The starting design was a 66-residue minibinder that rested its second and third helices against a largely helical surface of its target, a DUF4240 domain-containing protein from Polyangiaceae. All structures and binding effects described here were computed, not measured.

Target sequence: MTNGVDAEGFWELCRHDWDSFEVERGANQIPRLLRTLLQSSDEAAWSFALARLELIGSDLGIPRAVTPALVSCLSAATLHLSGRKRSDVLSLLEELTCGRSAEGYSEDEQQWHRESVHELMLGMRIWVHLMETSSTEDATMCVDLLAYCAEHFPVLRVRVRTQLQLCAASRPELGAEIQAVSVYFSERV

Starting binder sequence: MRFSLKNPNIEKFAKNEEERKILYDALSALSAKGDTASLEEIADYFRERGLSFRLFKTFLQALEAG

A model of the two together, with the target as the first chain:
């Protein structure tokens, strides 16, 4: 099979002015690293690329100016990935958007965090689809991503709660994770 | 639902020293009240301290693996 999208056809890369992030180390390498992630079948190569993307996009949960653009691209990339590669990308999305502690962020870091969660929210239908159709591991991470979107965007609260309740009924193996997000985010699920 | 606080596998799931300290502090505080904790009691501990959902989930994984 001609393997999915190549980097030249990956439209999300074109949404961002990568040169505008010059003050952050390595941001100009993101297009190349994403090409490796999307195109390489060599686990060592794409795993290294993903590790580099994490270091560029976060410092132990602290967002950077580039973080929203990276979340945008990684979200779109999940549509073209499967298996362990997709699982690792979903895990990175969770790391980039879950936050460490809101009170520890500077004003700029708070804005970058909000923008990152907004980019995650734009992929909400992807997370719903994967929660309904993918492996337990991937679906579990999508439960978390949906809960985080609902936390930051109250207009989504009823929709996400309904989707999680329906999912728990059809996929009982997700019940523990759905309960954990319900308890932790109390009003949302 | 209640979780056993005995012998959690924090070392397997914590990503770094900062996370290990946070999770061991949680274990110590919750263990002062008994050998088990409910899901709600654990969530309250983490939320009261502004800790992330990811850390809460990591702690639960450590308890279940222990």
């Amino acid at each position: 099979m001609t393997n999915g999208v190549d980097a030249e056809g990956f439209w999300e890369l074109c949404r961002h002015d990568w040169d505008s992030f010059e003050v952050e180390r390595g941001a100009n390498q993101i297009p190349r690293l994403l090409r490796t992630l999307l195109q390489s079948s060599d686990e060592a190569a794409w795993s290294f690329a993903l590790a580099r993307l994490e270091l560029i996009g976060s410092d132990l949960g602290i967002p950077r100016a580039v973080t929203p653009a990276l979340v945008s691209c990684l979200s779109a990339a999940t549509l073209h990935l499967s298996g362990r590669k997709r699982s690792d990308v979903l895990s990175l999305l969770e790391e980039l958007t879950c936050g460490r502690s809101a009170e520890g962020y500077s004003e700029d870091e708070q804005q970058w965090h909000r923008e990152s969660v907004h980019e995650l929210m734009l992929g909400m239908r992807i997370w719903v689809h994967l929660m309904e159709t993918s492996s337990t591991e991937d679906a579990t991470m999508c439960v978390d991503l949906l809960a985080y979107c609902a936390e930051h965007f109250p207009v989504l609260r009823v929709r996400v709660r309904t989707q999680l309740q329906l999912c728990a009924a059809s996929r009982p193996e997700l019940g523990a994770e759905i309960q954990a997000v319900s308890v932790y985010f109390s009003e949302r699920v | 639902m209640r979780f056993s606080l005995k012998n959690p596998n924090i070392e397997k799931f914590a990503k770094n020293e900062e996370e290990r300290k946070i999770l061991y502090d949680a274990l110590s505080a919750l263990s002062a009240k008994g050998d088990t904790a409910s899901l709600e009691e654990i969530a309250d501990y983490f939320r009261e301290r502004g800790l992330s959902f990811r850390l809460f989930k990591t702690f639960l994984q450590a308890l279940e693996a222990g």

The target's Y184 lay among the binder's A43, R47, F53 and F56 and formed a hydrogen bond with the backbone of binder L51. On helix 2, L39 and E40 leaned on target V183. On helix 3, F53 also touched target D144, V181 and F185, while R54 lay against target E95 and C98. Salt bridges linked binder K15 to target E54 and E95, and binder K57 to target E94 and D144.

Each mutant was made from the best design so far, the incumbent, and compared with it.

## Mutant 1: A43E

The predicted interface of A43E was far worse than the incumbent's. The small helix 2 alanine had sat against target Y184, and with glutamate the binder could not be placed reliably. The site may have lacked room for a longer, charged side chain.

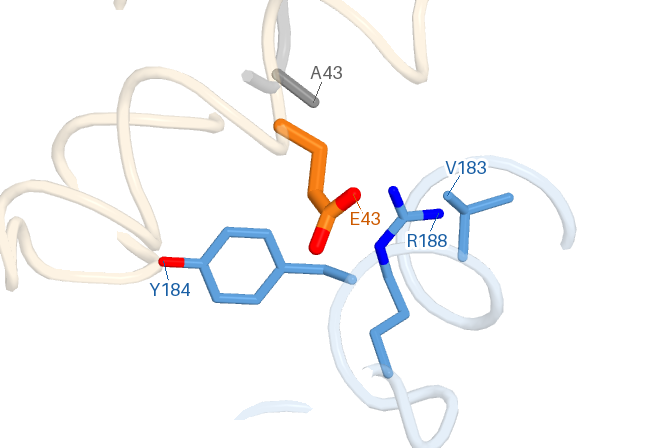
A43E, with the old side chain in gray, the new one in orange, and target V183, Y184 and R188 in blue. These views use one predicted model apiece and draw its polar contacts as dashes; the text follows the consensus of the predictions, so the two can differ.

## Mutant 2: A43Y

A43Y sharply reduced predicted engagement of the target. Tyrosine could in principle have stacked on target Y184, but no dependable binding arrangement emerged. Since an uncharged replacement had also failed, size seemed a likelier problem than charge alone.

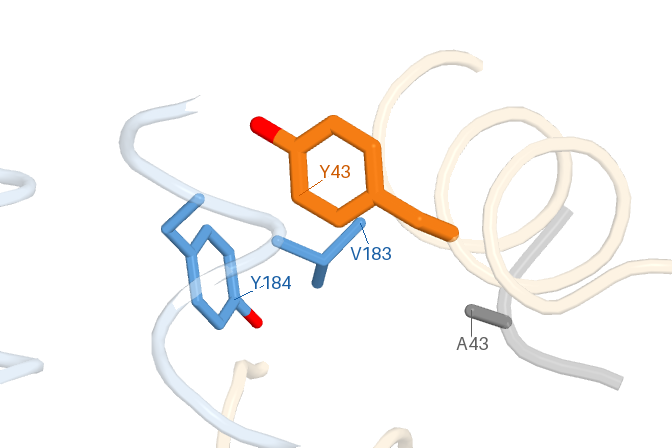
A43Y beside target V183 and Y184.

## Mutant 3: R47L and F56I

Relative to the incumbent, R47L with F56I was expected to bind much worse. R47 on helix 2 had hydrogen-bonded to the backbone of target V183 and Y184, and F56 on helix 3 had covered target A180 and Y184. The mutant's position was uncertain. Leucine's side chain offered no hydrogen bonds and isoleucine no aromatic face, so either loss could have been responsible.

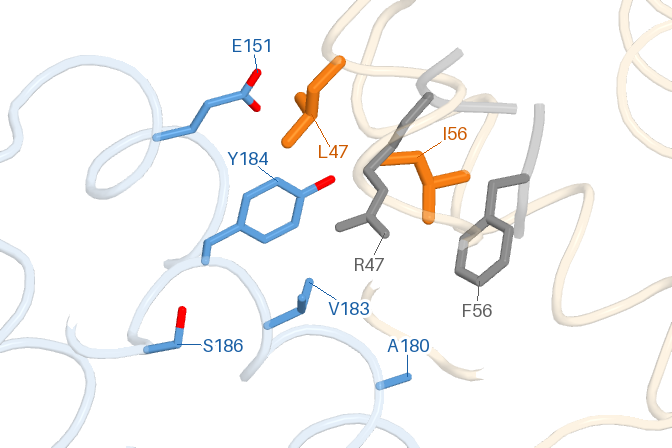
R47L and F56I with target E151, A180, V183, Y184 and S186.

## Mutant 4: L39I

The modelled interface of L39I was about as good as the incumbent's. On helix 2, leucine had touched target Q179, A180 and V183, whereas isoleucine reached only A180. The exact shape of this side chain apparently mattered little. The incumbent was retained.

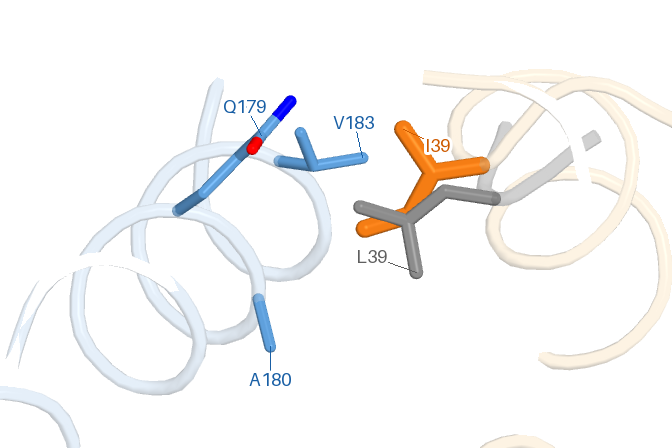
L39I beside target Q179, A180 and V183.

## Mutant 5: A43I

A43I lowered predicted engagement. Alanine's contact with target Y184 gave way to a complex with no well-defined arrangement. The penalty was milder than with glutamate or tyrosine, but even a hydrophobic replacement seemed too large for the site.

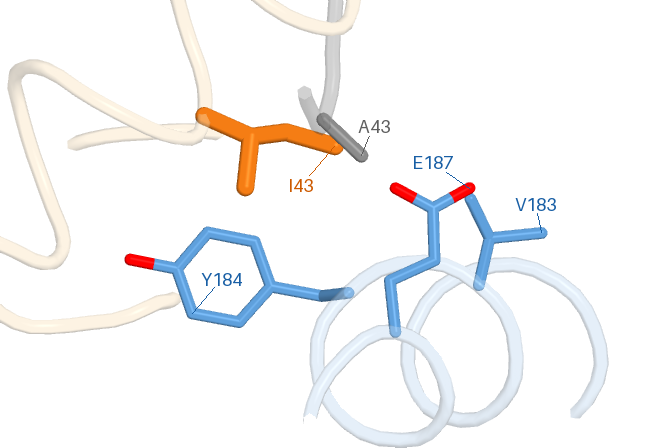
A43I with target V183, Y184 and E187.

## Mutant 6: R47I and F56M

R47I with F56M was predicted to bind far more weakly than the incumbent. The binder had no reliable placement. Isoleucine could not reproduce arginine's hydrogen bonds to the target backbone, and flexible methionine may have substituted poorly for the ring against target A180 and Y184. The two effects could not be separated.

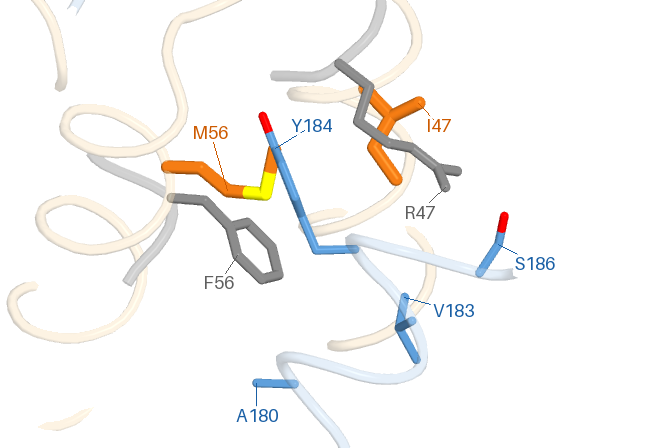
R47I and F56M, overlaid on the earlier pose, with target A180, V183, Y184 and S186.

## Mutant 7: F53Y

The computed interface of F53Y was far better than the incumbent's. The helix 3 tyrosine kept phenylalanine's contacts with target D144, V181, Y184 and F185, added a hydrogen bond to D144, and reached A147 and Y148. Its backbone also bonded to target E151 and Y184, while neighbouring R54 gained a hydrogen bond to the backbone of target G99.

The ring had already lain beside a carboxylate, so the added hydroxyl probably supplied a polar partner and helped seat the helix. This mutant became the incumbent.

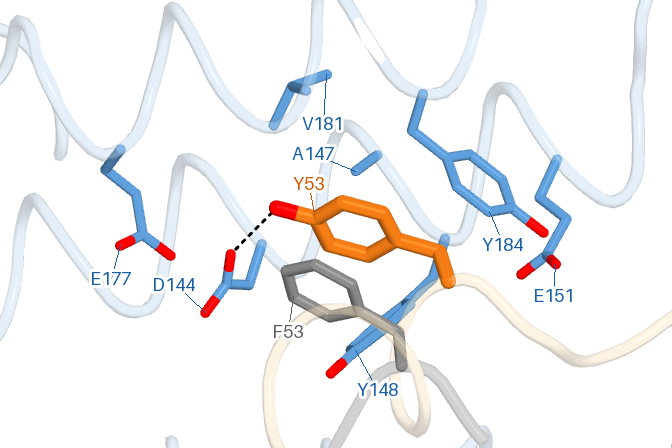
F53Y among target D144, A147, Y148, E151, V181 and Y184.

## Mutant 8: E18W and A43E

Together, E18W and A43E greatly reduced predicted engagement. E18 on helix 1 had formed a salt bridge with target R100, though close to the like charge of target E103, and A43 had rested on target V183 in this incumbent. No trustworthy pose remained. A43E had been damaging alone and might explain the result, leaving tryptophan's effect unknown.

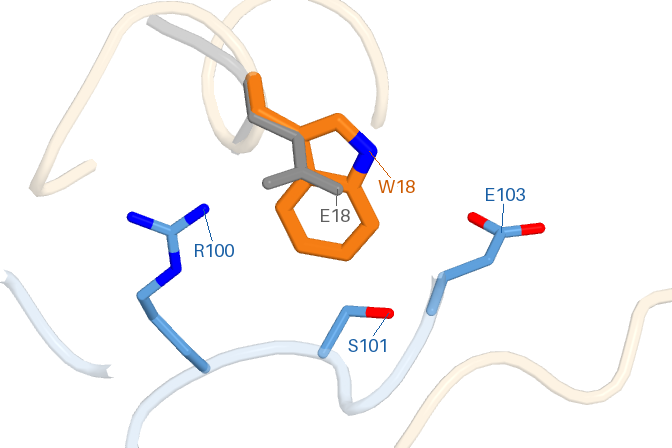
E18W, overlaid on the earlier pose, with target R100, S101 and E103.

## Mutant 9: F56R

Compared with the incumbent, F56R was expected to bind far worse. Phenylalanine had lain against target A180 and Y184, and with arginine the binder's position became uncertain. This largely nonpolar patch probably offered little compensation for burying a charge.

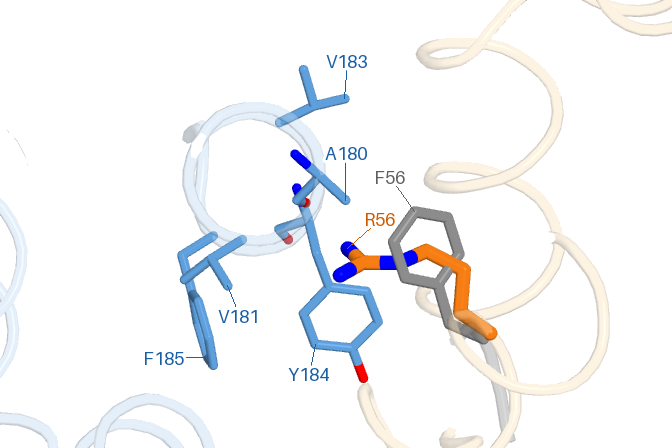
F56R, overlaid on the earlier pose, with target A180, V181, V183, Y184 and F185.

## Mutant 10: Y53L and R54E

The predicted interface for Y53L with R54E was much poorer than the incumbent's. Leucine kept much of tyrosine's packing but lost the hydrogen bonds to target D144 and Y184. At binder position 54, glutamate gave up arginine's links to target E94 and G99, instead forming a salt bridge with R100 and a hydrogen bond with Y148. Losing the tyrosine plausibly outweighed these gains, although neither mutation was tested alone.

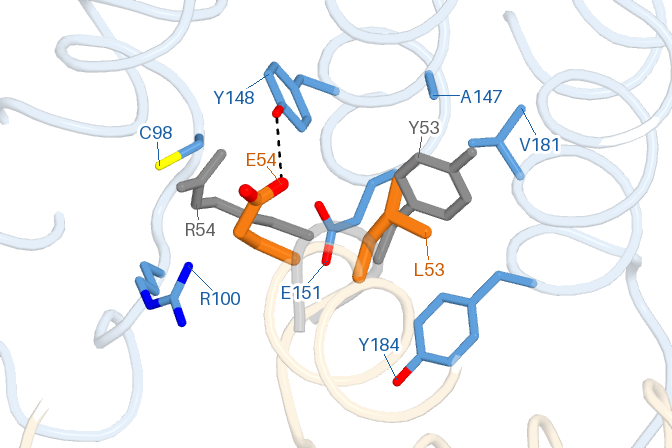
Y53L and R54E with target C98, R100, A147, Y148, E151, V181 and Y184.

## Mutant 11: T58S

T58S left predicted engagement comparable to the incumbent's. Neither threonine nor serine made a persistent target contact from this helix 3 position, so removing a methyl group probably cost little. The mutation was not kept.

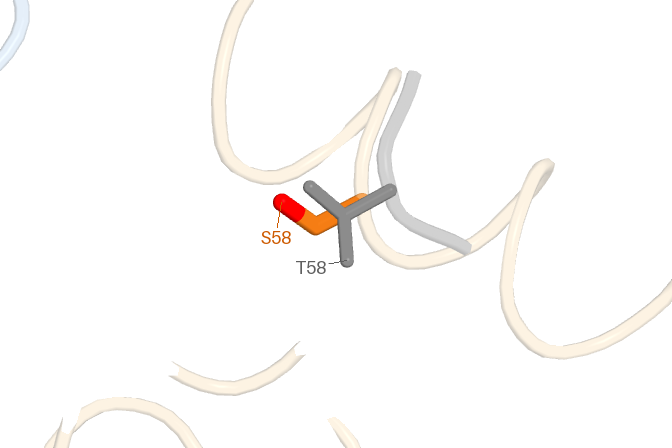
T58S, with no target residue near enough to be drawn.

## Mutant 12: L51I

L51I was predicted to bind about as well as the incumbent. This loop residue bonded to target Y184 through its backbone, and isoleucine did the same, which may explain the tolerance even though binder R47 stopped packing against Y184. Leucine was retained.

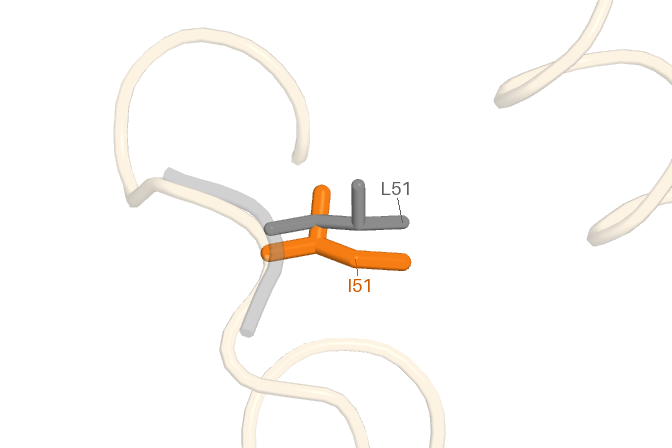
L51I, shown without target residues because none lay within drawing range.

## Mutant 13: K57Y

The modelled interface of K57Y was far worse than the incumbent's. The helix 3 lysine had formed a salt bridge with target E177, which tyrosine replaced with a hydrogen bond. Binder Y53 also lost its hydrogen bond and packing with target D144. New contacts, including binder F46 against target Y184, apparently did not make up for these losses.

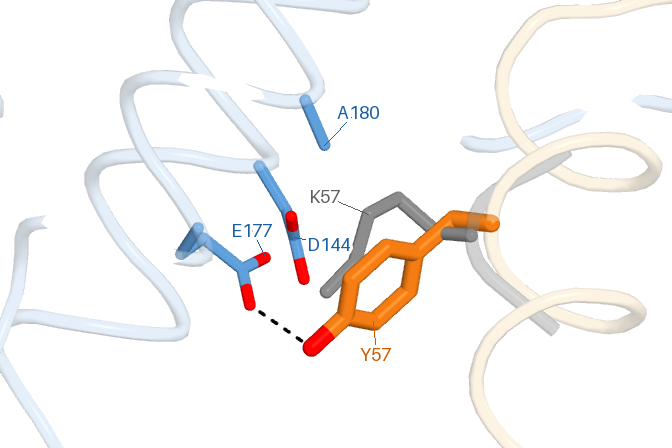
K57Y with target D144, E177 and A180.

## Mutant 14: E48D and R54A

E48D with R54A improved predicted engagement. On helix 2, E48 had lacked a lasting target contact, whereas aspartate formed a salt bridge with target R188. On helix 3, alanine surrendered arginine's bonds to target E94 and G99 and settled against C98 and R100. Binder K15 and L55 also gained contact with target R100, and binder E19 formed a salt bridge with it.

Removing a bulky positive side chain may have let that target arginine approach, but neither mutation could be credited alone. Both joined F53Y in the new incumbent.

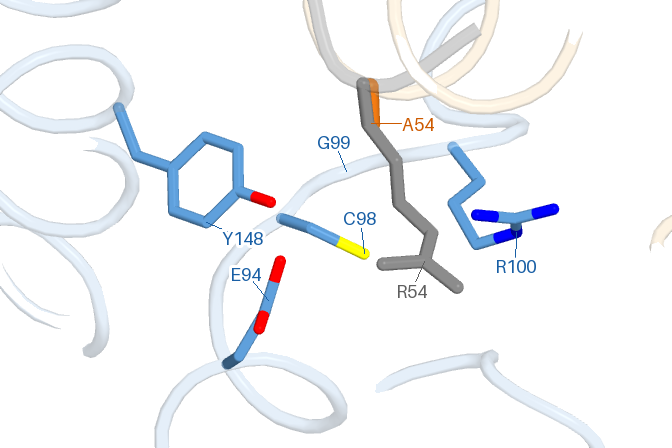
R54A with target E94, C98, G99, R100 and Y148.

## Mutant 15: R47K

Relative to the incumbent, R47K was expected to bind about the same. Arginine had hydrogen-bonded to the backbone of target V183 and Y184; lysine bonded to that of Y184 and S186 and still lay against Y184. Either long, positive donor seemed to suit the end of this target helix. Arginine stayed.

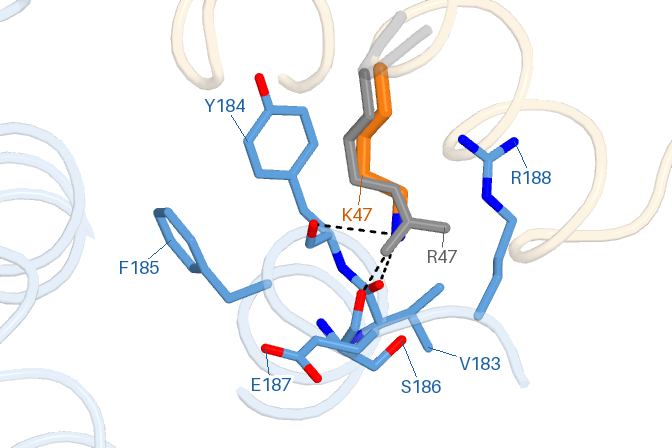
R47K beside target V183, Y184, F185, S186, E187 and R188.

## Mutant 16: K57Y

Made this time alongside the retained E48D and R54A, K57Y gave a worse predicted interface than the incumbent's. The salt bridge to target E177 disappeared, and the binder adopted a different pose, with tyrosine against target M121 and L122. The lysine's charge may have helped hold the binder in position. The mutation was discarded.

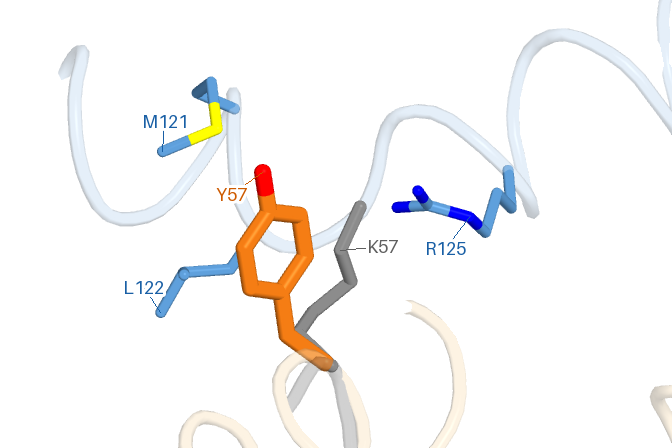
K57Y, with the earlier binder overlaid on the new pose, near target M121, L122 and R125.

## The final design

The best design was mutant 14, carrying E48D, F53Y and R54A. Its interface was modelled with confidence, and its predicted binding was far better than that of the starting design.

Final binder sequence: MRFSLKNPNIEKFAKNEEERKILYDALSALSAKGDTASLEEIADYFRDRGLSYALFKTFLQALEAG

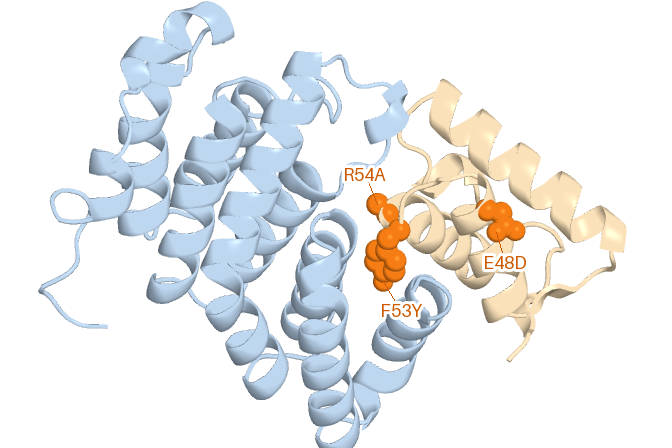
The final complex, with the target in pale blue, the binder in pale orange, and the E48D, F53Y and R54A side chains as orange spheres.

## What the predictions favored

The predictions favored a close fit around target Y184. The clearest gain came from tyrosine at binder position 53, combining ring packing with a hydrogen bond to target D144. Around it, they favored a small alanine at 43, phenylalanine at 56 against target A180 and Y184, and lysine at 57 opposite target E177. Arginine or lysine served at 47 to bond to the target backbone. Aspartate at 48 and alanine at 54 were favored as a pair, engaging target R188 and R100 respectively.

Conservative mutations at binder positions 39, 51 and 58 were tolerated, although T58 was tested before it acquired the hydrogen bond to target R100 seen in the final design. The predictions argued against larger residues at 43, arginine at 56 and tyrosine at 57, and against paired mutations that made both 47 and 56 aliphatic or put leucine at 53 with glutamate at 54.